Binder replacements against a bacterial cyclic nucleotide-binding domain protein

The target is a bacterial cyclic nucleotide-binding domain-containing protein.

Target sequence: MDYADIISASAIAEDLTDEQIQRLAQIAIFRQFSQGDIIIKENDKTTDLFLIHEGHVSVEIKRFPYDAASQPFLLIKTKGLVGEFSFIDRSPRSANVRAHDKVTCLILPGDKLESLIQGDYEIGFLLMRNMARLLAARIRGANLELRNQLIW

Starting minibinder sequence: RKPTKEDHKEMFKEFIKEMFDELDNILSDLFKDVKKKGKDKKIKKKVFKFALKKEKKVYKFLINYYYLLFKND

The two are predicted to dock like this:
Amino acid sequence: MDYADIISASAIAEDLTDEQIQRLAQIAIFRQFSQGDIIIKENDKTTDLFLIHEGHVSVEIKRFPYDAASQPFLLIKTKGLVGEFSFIDRSPRSANVRAHDKVTCLILPGDKLESLIQGDYEIGFLLMRNMARLLAARIRGANLELRNQLIW
Amino acid sequence: RKPTKEDHKEMFKEFIKEMFDELDNILSDLFKDVKKKGKDKKIKKKVFKFALKKEKKVYKFLINYYYLLFKND
Repeated sequence: MDYADIISASAIAEDLTDEQIQRLAQIAIFRQFSQGDIIIKENDKTTDLFLIHEGHVSVEIKRFPYDAASQPFLLIKTKGLVGEFSFIDRSPRSANVRAHDKVTCLILPGDKLESLIQGDYEIGFLLMRNMARLLAARIRGANLELRNQLIW
Repeated sequence: RKPTKEDHKEMFKEFIKEMFDELDNILSDLFKDVKKKGKDKKIKKKVFKFALKKEKKVYKFLINYYYLLFKND
């Protein structure tokens, strides 16, 4: 398994050079998870960033206190990035992230990734841009779902 | 000629401004669609509050990323 190939295929790698991709690959850790495994545990103080290579994850969103429903809402993601907010702001993990099926991923340790982007503003800029575009695309998708639900 | 630290700060600020504008457009587009489809004022308010909460996370992401790199200004 070539970690650079996994990173190169991800949305965060857009416009990165082969050298920059290799630098990310050198800090990456490969992990596998079975269906039902906790990948990120709520309230943990970890800051690692996860690139999902194979499989799907569910994000267990905390329930809102309202009378009609009191269950957590699951958000299932295919491929992509999880853990980006805790990486940036060092906040405790806000939700459980669980393997919905067999999952393989690359973990970018938060301390090593932080050092890498602080040492190279070009890679820091490209990662910020690529992650922000991914997050904006997720908002567009969520808004489309909201619009569809408003059609009685 | 290689970009200076100040050149990089300007690149970050410029992109962050572009993203703020994009997020505003995304929210404005949702407002237009909800106005045409939904008639219940309470439902409209909940939809915008939920959408704005999601956008605020991206605003904070961009600001915190900037300070991670340039925290002494």

All structures and binding effects here are computer predictions, not measurements.

Q: Is binding lost with D33W+K37F+K54W+L68N?

A: Yes, predicted binding falls sharply, and the mutant has no reliable placement on the target. In the starting design, the binder's first helix uses Asp33 for a salt bridge to target Arg147 and Lys37 to touch Ile151. On the second helix, Lys54 meets target Ala142 and Leu68 meets Glu114. Tryptophan cannot keep the salt bridge, and three bulky rings may crowd the interface. The start remains the running best.

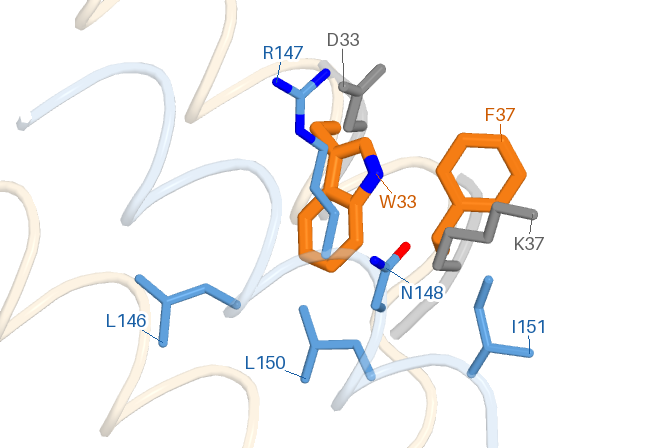
D33W and K37F overlaid on the earlier design near target Arg147 and Ile151, with old side chains gray, new ones orange and target residues blue. Only one of the repeated predictions is pictured each time, with dashes for its possible hydrogen bonds; the description keeps to bonds found in a majority of the models.

Q: F12M+I26E+F50K: good idea or bad idea for binding?

A: Bad idea; predicted binding drops steeply, with no dependable complex to inspect. Binder Phe12 starts against target Gly124, Phe125 and Met128, Ile26 lies along Arg140, and Phe50 grazes Leu146. Methionine stays nonpolar, but the other two replacements put charges on greasy positions, a possible source of the loss.

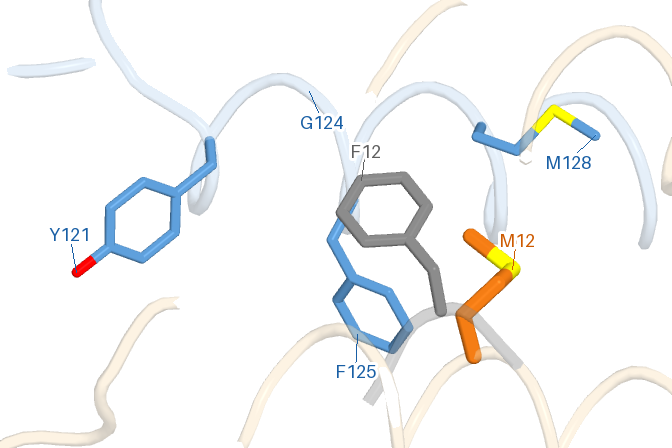
F12M beside target Gly124, Phe125 and Met128.

Q: What's the binding verdict on F12H+F15L+I43L+Y65R?

A: Unfavorable: much weaker predicted binding, and an uncertain placement. Binder Phe12, Phe15 and Tyr65 all surround target Met128, with Tyr65 also reaching Ile88, Ile117 and Met131. Ile43 only brushes target Leu150. The mutant makes the aromatic cluster smaller and more polar, which probably suits this oily surface poorly.

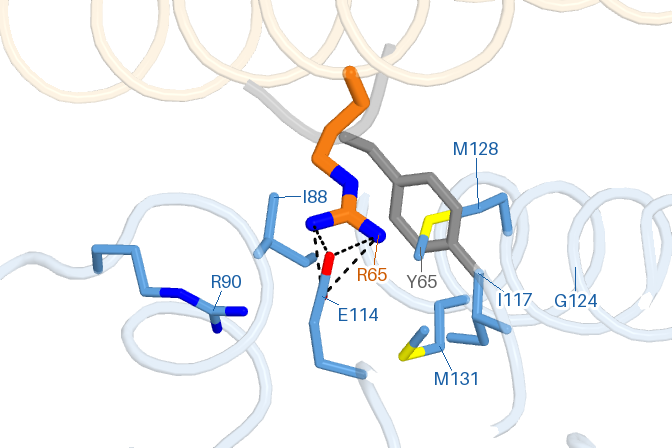
Y65R among target Ile88, Ile117, Met128 and Met131.

Q: Is binding lost with K37E+E55N+F70L?

A: Yes, modelled binding declines heavily, and no trustworthy arrangement emerges. Originally, binder Lys37 touches target Ile151, Glu55 rests on Ile139, and Phe70, just past the second helix, meets Tyr121. Reversing a charge, shortening a side chain and removing a ring could each matter; this mutant cannot separate them.

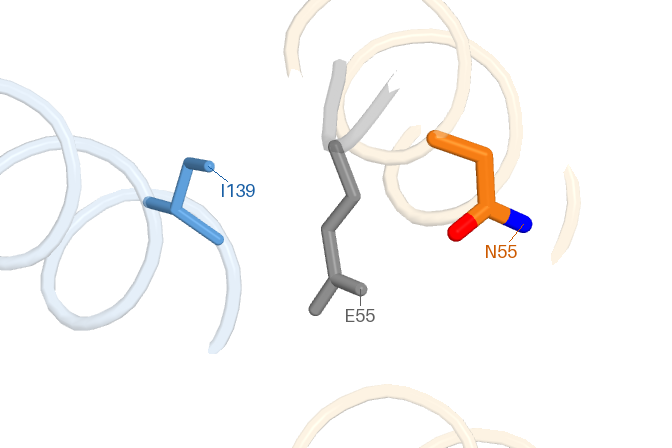
E55N overlaid on the earlier design beside target Ile139.

Q: F15A+L30M+E55D: good idea or bad idea for binding?

A: Bad idea; expected affinity plunges, and the binder's position becomes unclear. Its Phe15 normally spans target Phe125, Met128, Arg129 and Ala132, far more than alanine could cover. The other replacements alter binder Leu30, against target Asn143, and shorten Glu55, against Ile139. Lost packing is a likely cause.

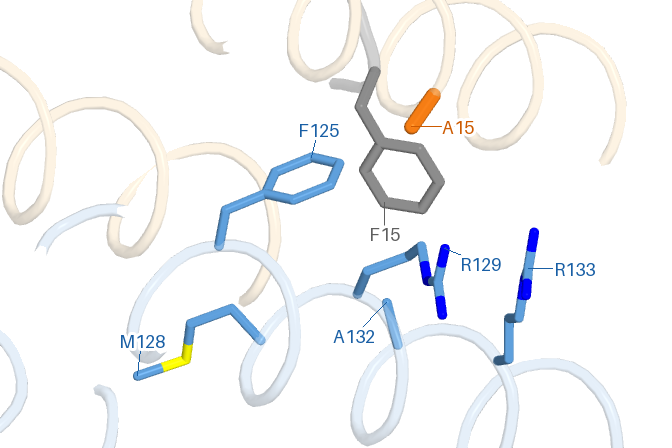
F15A facing target Phe125, Met128, Arg129 and Ala132.

Q: What's the binding verdict on L30E+F50R+K53A?

A: Unfavorable: far weaker predicted binding, with no convincing complex. Binder Leu30 and Phe50, near target Asn143 and Leu146 respectively, both become charged, while Lys53 has no lasting contact to lose. Charges are costly to shield from water, which may explain the result.

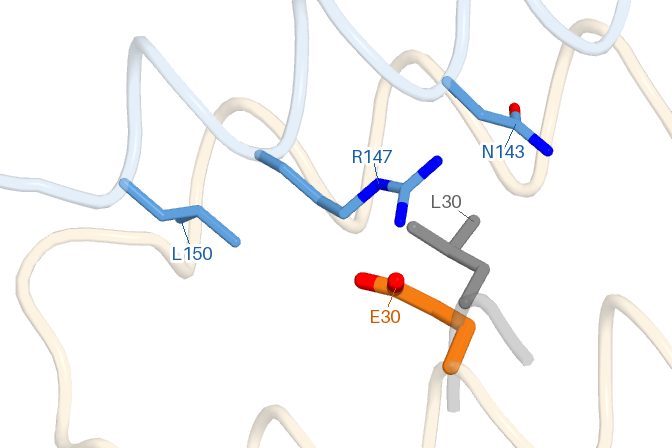
L30E overlaid on the earlier design near target Asn143, Arg147 and Leu150.

Q: Is binding lost with H8W+Y65W+F70D?

A: Yes, computed binding declines greatly. Binder Trp8 extends beyond target Tyr121 to Glu122 and Phe125. Trp65 reaches target Phe87 and Leu127 but loses the tyrosine's hydrogen bond to the Met128 backbone, and Asp70 hardly reaches Tyr121. Binder Phe12 and Ile16 also lose contacts, so the larger rings may be displacing their neighbors. The start is still the running best.

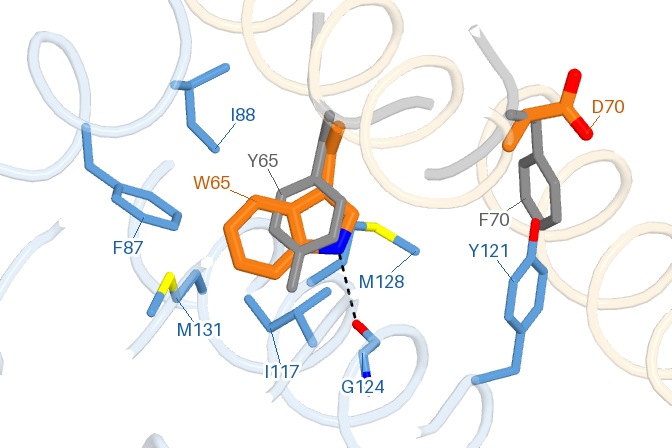
Y65W and F70D near target Phe87, Ile117, Tyr121 and Met128.

Q: H8I+F12M+K54R: good idea or bad idea for binding?

A: Good idea, predicted affinity rises. Binder Ile8 keeps the histidine's contact with target Tyr121 and adds Glu122. Met12 gives up target Gly124 but retains Phe125 and Met128. Arg54 stays on target Ala142 and adds a hydrogen bond to Asn143, plausibly through its longer reach. No replacement earns the credit alone, though F12M is evidently tolerable in this company. All three carry forward into the new running best.

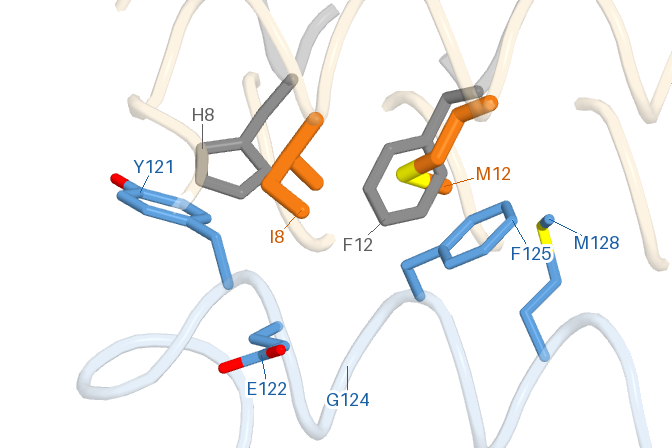
F12M and H8I beside target Tyr121, Glu122, Phe125 and Met128.

Q: What's the binding verdict on F15M+A51I+R54K+N64V?

A: Unfavorable: predicted binding is much weaker, and the placement is unreliable. The mutant removes the ring of binder Phe15 and reverts Arg54, the hydrogen-bond partner of target Asn143. It also enlarges Ala51, near that same asparagine, and replaces Asn64, against target Ile88. Either lost packing or crowding could be responsible.

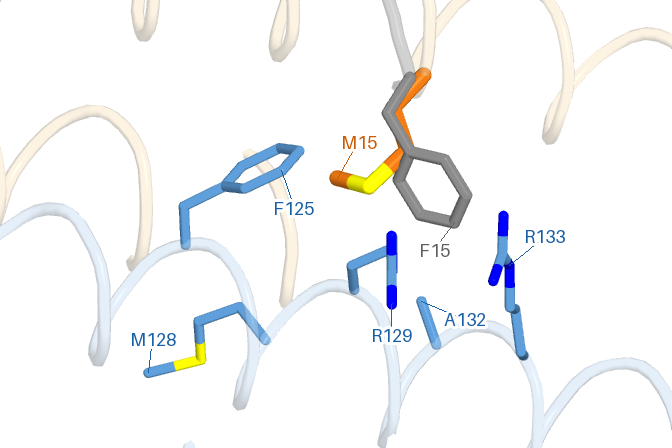
F15M facing target Phe125, Met128, Arg129 and Ala132.

Q: Is binding lost with P3Y+G38T+K57R+Y65F?

A: No, the prediction is a gain. In the binder's opening loop, Tyr3 settles against target Glu122, which proline only grazed. Arg57 keeps target Phe85 and adds a hydrogen bond to Ser94. Phe65 forgoes the tyrosine's backbone hydrogen bonds and its contact with target Met131, but picks up Leu127; a plain ring may suit this nonpolar patch. Thr38, like the glycine before it, makes no lasting contact. Elsewhere, binder Lys46 and Phe50 gain target loop residues Pro65 and Lys62. All four replacements join the running best, their individual shares unknown.

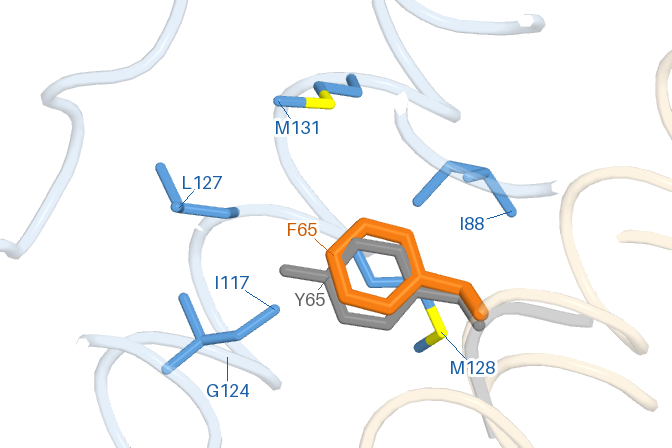
Y65F among target Ile88, Ile117, Leu127 and Met128.

Q: Y3F+M11L+F15L+F65R: good idea or bad idea for binding?

A: Bad idea; modelled binding drops a long way. Binder Phe3 and Leu11 keep their respective partners, target Glu122 and Phe125. Leu15 gains target Phe125 but loses Met128 and Ala132. Arg65 forms a salt bridge with target Glu114 while abandoning Ile88, Ile117, Gly124 and Leu127. Binder Met12 and Ile16 also leave target Met128. The new charge pairing apparently cannot repay so much lost nonpolar contact.

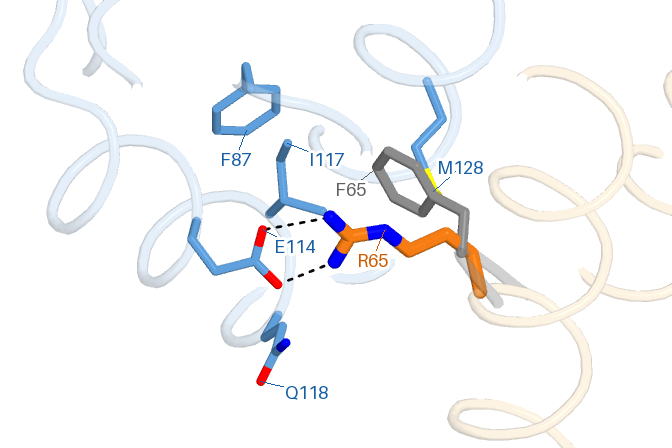
F65R near target Glu114, Ile117 and Met128, with the old binder overlaid on the new complex.

Q: What's the binding verdict on V47T+Y59K+L62V?

A: Indifferent: no real change in predicted binding. Binder Thr47 skims target Pro65 and Leu146 as valine did, position 59 stays off the interface, and Val62 still meets target Met128. These replacements largely preserve the old roles, which may be why they are tolerated. None is carried forward.

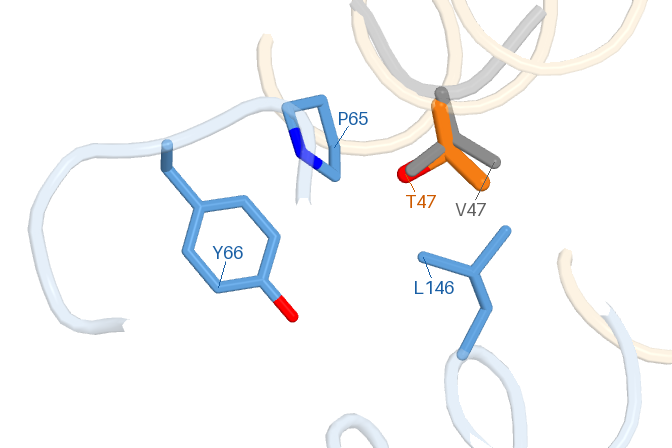
V47T near target Pro65, Tyr66 and Leu146.

Q: Is binding lost with I26A+V47A+R57L?

A: Yes, predicted binding declines. Binder Ala26 scarcely reaches target Arg140, and Leu57 keeps Phe85 but cannot hydrogen-bond to Ser94. Ala47, although smaller than valine, sits more closely against target Phe64, Leu146 and Leu150. That gain seems too little to offset the losses.

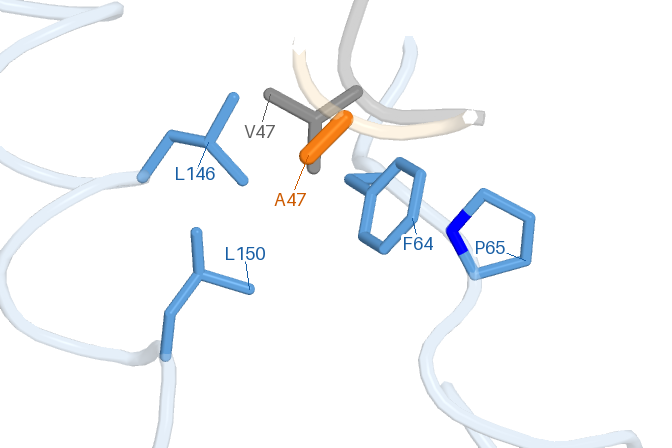
V47A near target Phe64, Pro65, Leu146 and Leu150.

Q: L30V+F50K+E55V: good idea or bad idea for binding?

A: Bad idea; expected affinity drops. In the running best, binder Phe50 lies across the target loop from Lys62 to Pro65 and also touches Leu146. Lysine keeps only Leu146, perhaps because it lacks a broad face and brings positive charge near target Lys62 and Arg63. Binder Val30 retains target Asn143, but Val55 nearly loses Ile139, and Arg57's hydrogen bond to Ser94 disappears.

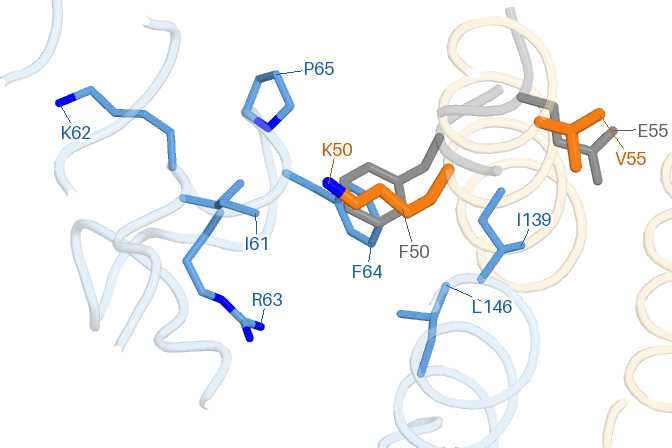
F50K and E55V near the target's Lys62 to Pro65 loop, Ile139 and Leu146.

Q: What's the binding verdict on K46R+F65G+L68M+L69V?

A: Indifferent: computed binding stays about level. Binder Arg46 keeps target Pro65, Val69 keeps Ile117, Tyr121 and Gly124, and Met68 trades Ile117 for Ile88. Gly65 gives up nearly all the ring's packing, and the contacts do not explain why that costs so little. A ring at binder position 65 thus seems dispensable in this combination. The running best is unchanged.

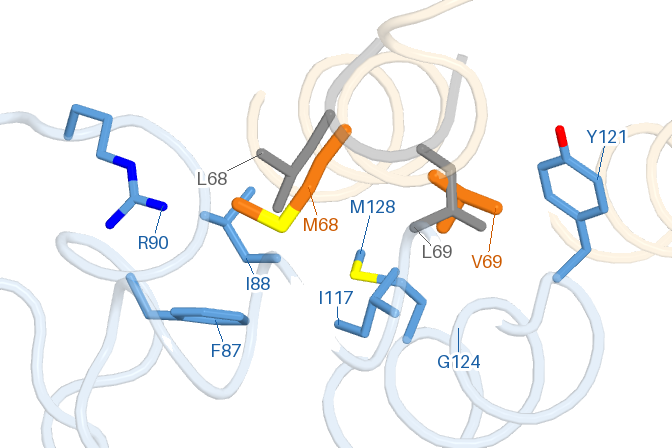
L68M and L69V near target Phe87, Ile88, Ile117 and Tyr121.

Q: Is binding lost with K46F+R54K+E55S?

A: Yes, it declines in the prediction. Binder Phe46 meets target Phe64 instead of Pro65, while nearby Phe50 loses much of its hold on that loop. Lys54 rests on target Ile139 without the arginine's hydrogen bond to Asn143, and the short Ser55 only grazes Ile139. Several modest losses probably add up.

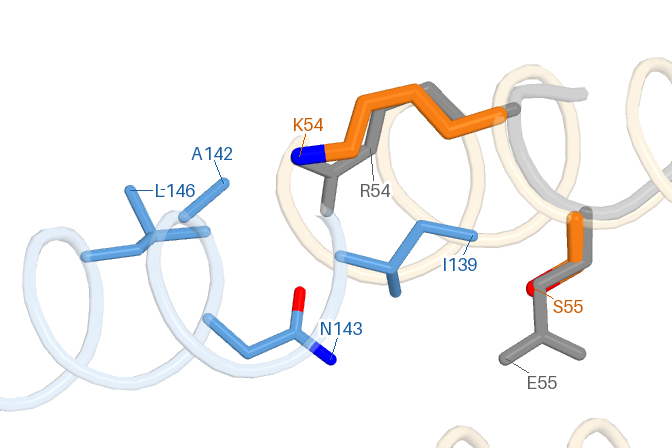
R54K and E55S near target Ile139, Ala142 and Asn143.

Q: L30I+R57Q+F61H: good idea or bad idea for binding?

A: Bad idea; predicted binding drops sharply. Binder Ile30 still touches target Asn143, and Gln57 keeps Phe85 but loses the Ser94 hydrogen bond. His61 retains target Ile88 and Met131, adds Ala132 and hydrogen-bonds to the Met128 backbone, yet leaves Glu84, Phe85 and Leu135. A smaller, polar ring probably fills this mostly hydrophobic site less well than phenylalanine.

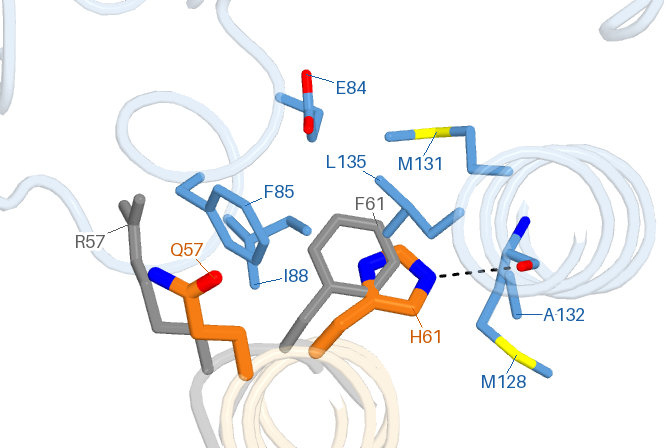
F61H and R57Q near target Phe85, Ile88, Met131 and Leu135.

Q: What's the binding verdict on I8V+I26Q+K37V+L69F?

A: Unfavorable: far weaker modelled binding. Binder Val8 loses target Glu122, and Val37 exchanges Arg147 and Trp152 for Leu150 and Ile151. Gln26 adds hydrogen bonds to the backbone of target Ala136 and Arg140, while Phe69 keeps the leucine's partners. Neighboring binder Leu68 loses target Ile117, possibly through crowding, but the contacts do not clearly account for so large a fall.

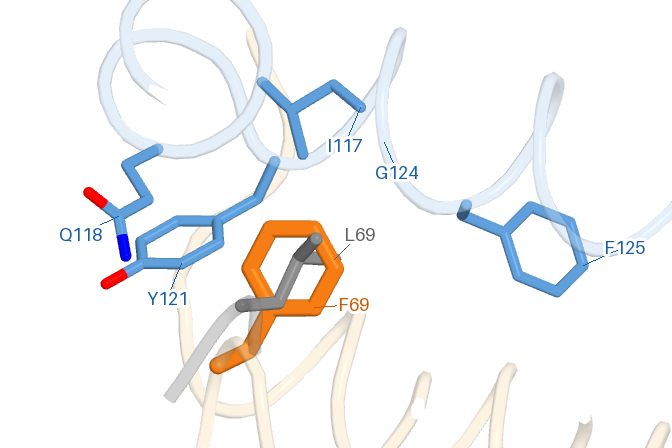
L69F beside target Ile117, Tyr121 and Gly124.

The best design overall is the start with P3Y+H8I+F12M+G38T+K54R+K57R+Y65F. It is predicted to bind better than the start, with a confidently modelled interface.

Final sequence: RKYTKEDIKEMMKEFIKEMFDELDNILSDLFKDVKKKTKDKKIKKKVFKFALKREKRVYKFLINFYYLLFKND

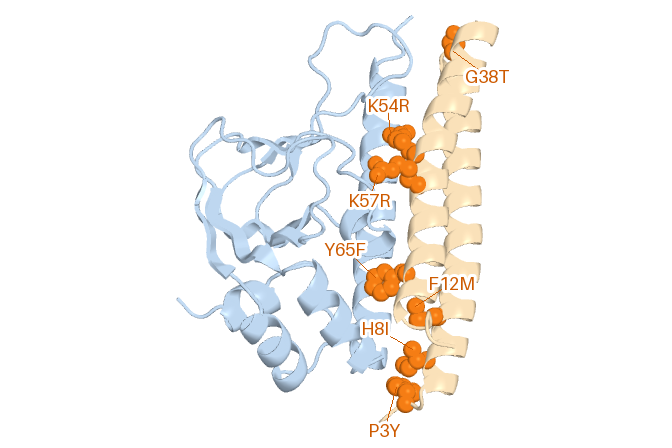
The final complex, with the target pale blue, the binder pale orange and side chains that differ from the start as orange spheres.

What does this target want from a binder? Every mutant combines replacements, so the lessons for single positions are inferences. The predictions favor nonpolar cover around target Phe125, Met128, Met131 and Leu135, supplied by binder Met12, Phe15 and Phe61. Every mutant that replaces Phe15 or Phe61 fares far worse. Binder position 65 does well with phenylalanine and tolerates glycine in one combination, whereas arginine and tryptophan appear only in heavy losses. Nearby, binder Ile8 and Phe70 cover target Tyr121, and Tyr3 meets Glu122.

Farther along, the predictions favor keeping binder Ile26 against target Arg140, Leu30 against Asn143, the long Glu55 against Ile139, and Phe50 across the Lys62 to Pro65 loop. They also favor long charged side chains at binder positions 54 and 57, where arginines hydrogen-bond to target Asn143 and Ser94, and retaining the salt bridges from binder Glu22 and Asp33 to target Arg140 and Arg147. They discourage charges at binder positions 26, 30, 50 and 65, shorter side chains at 55, and trading broad nonpolar packing for a single new hydrogen bond or salt bridge.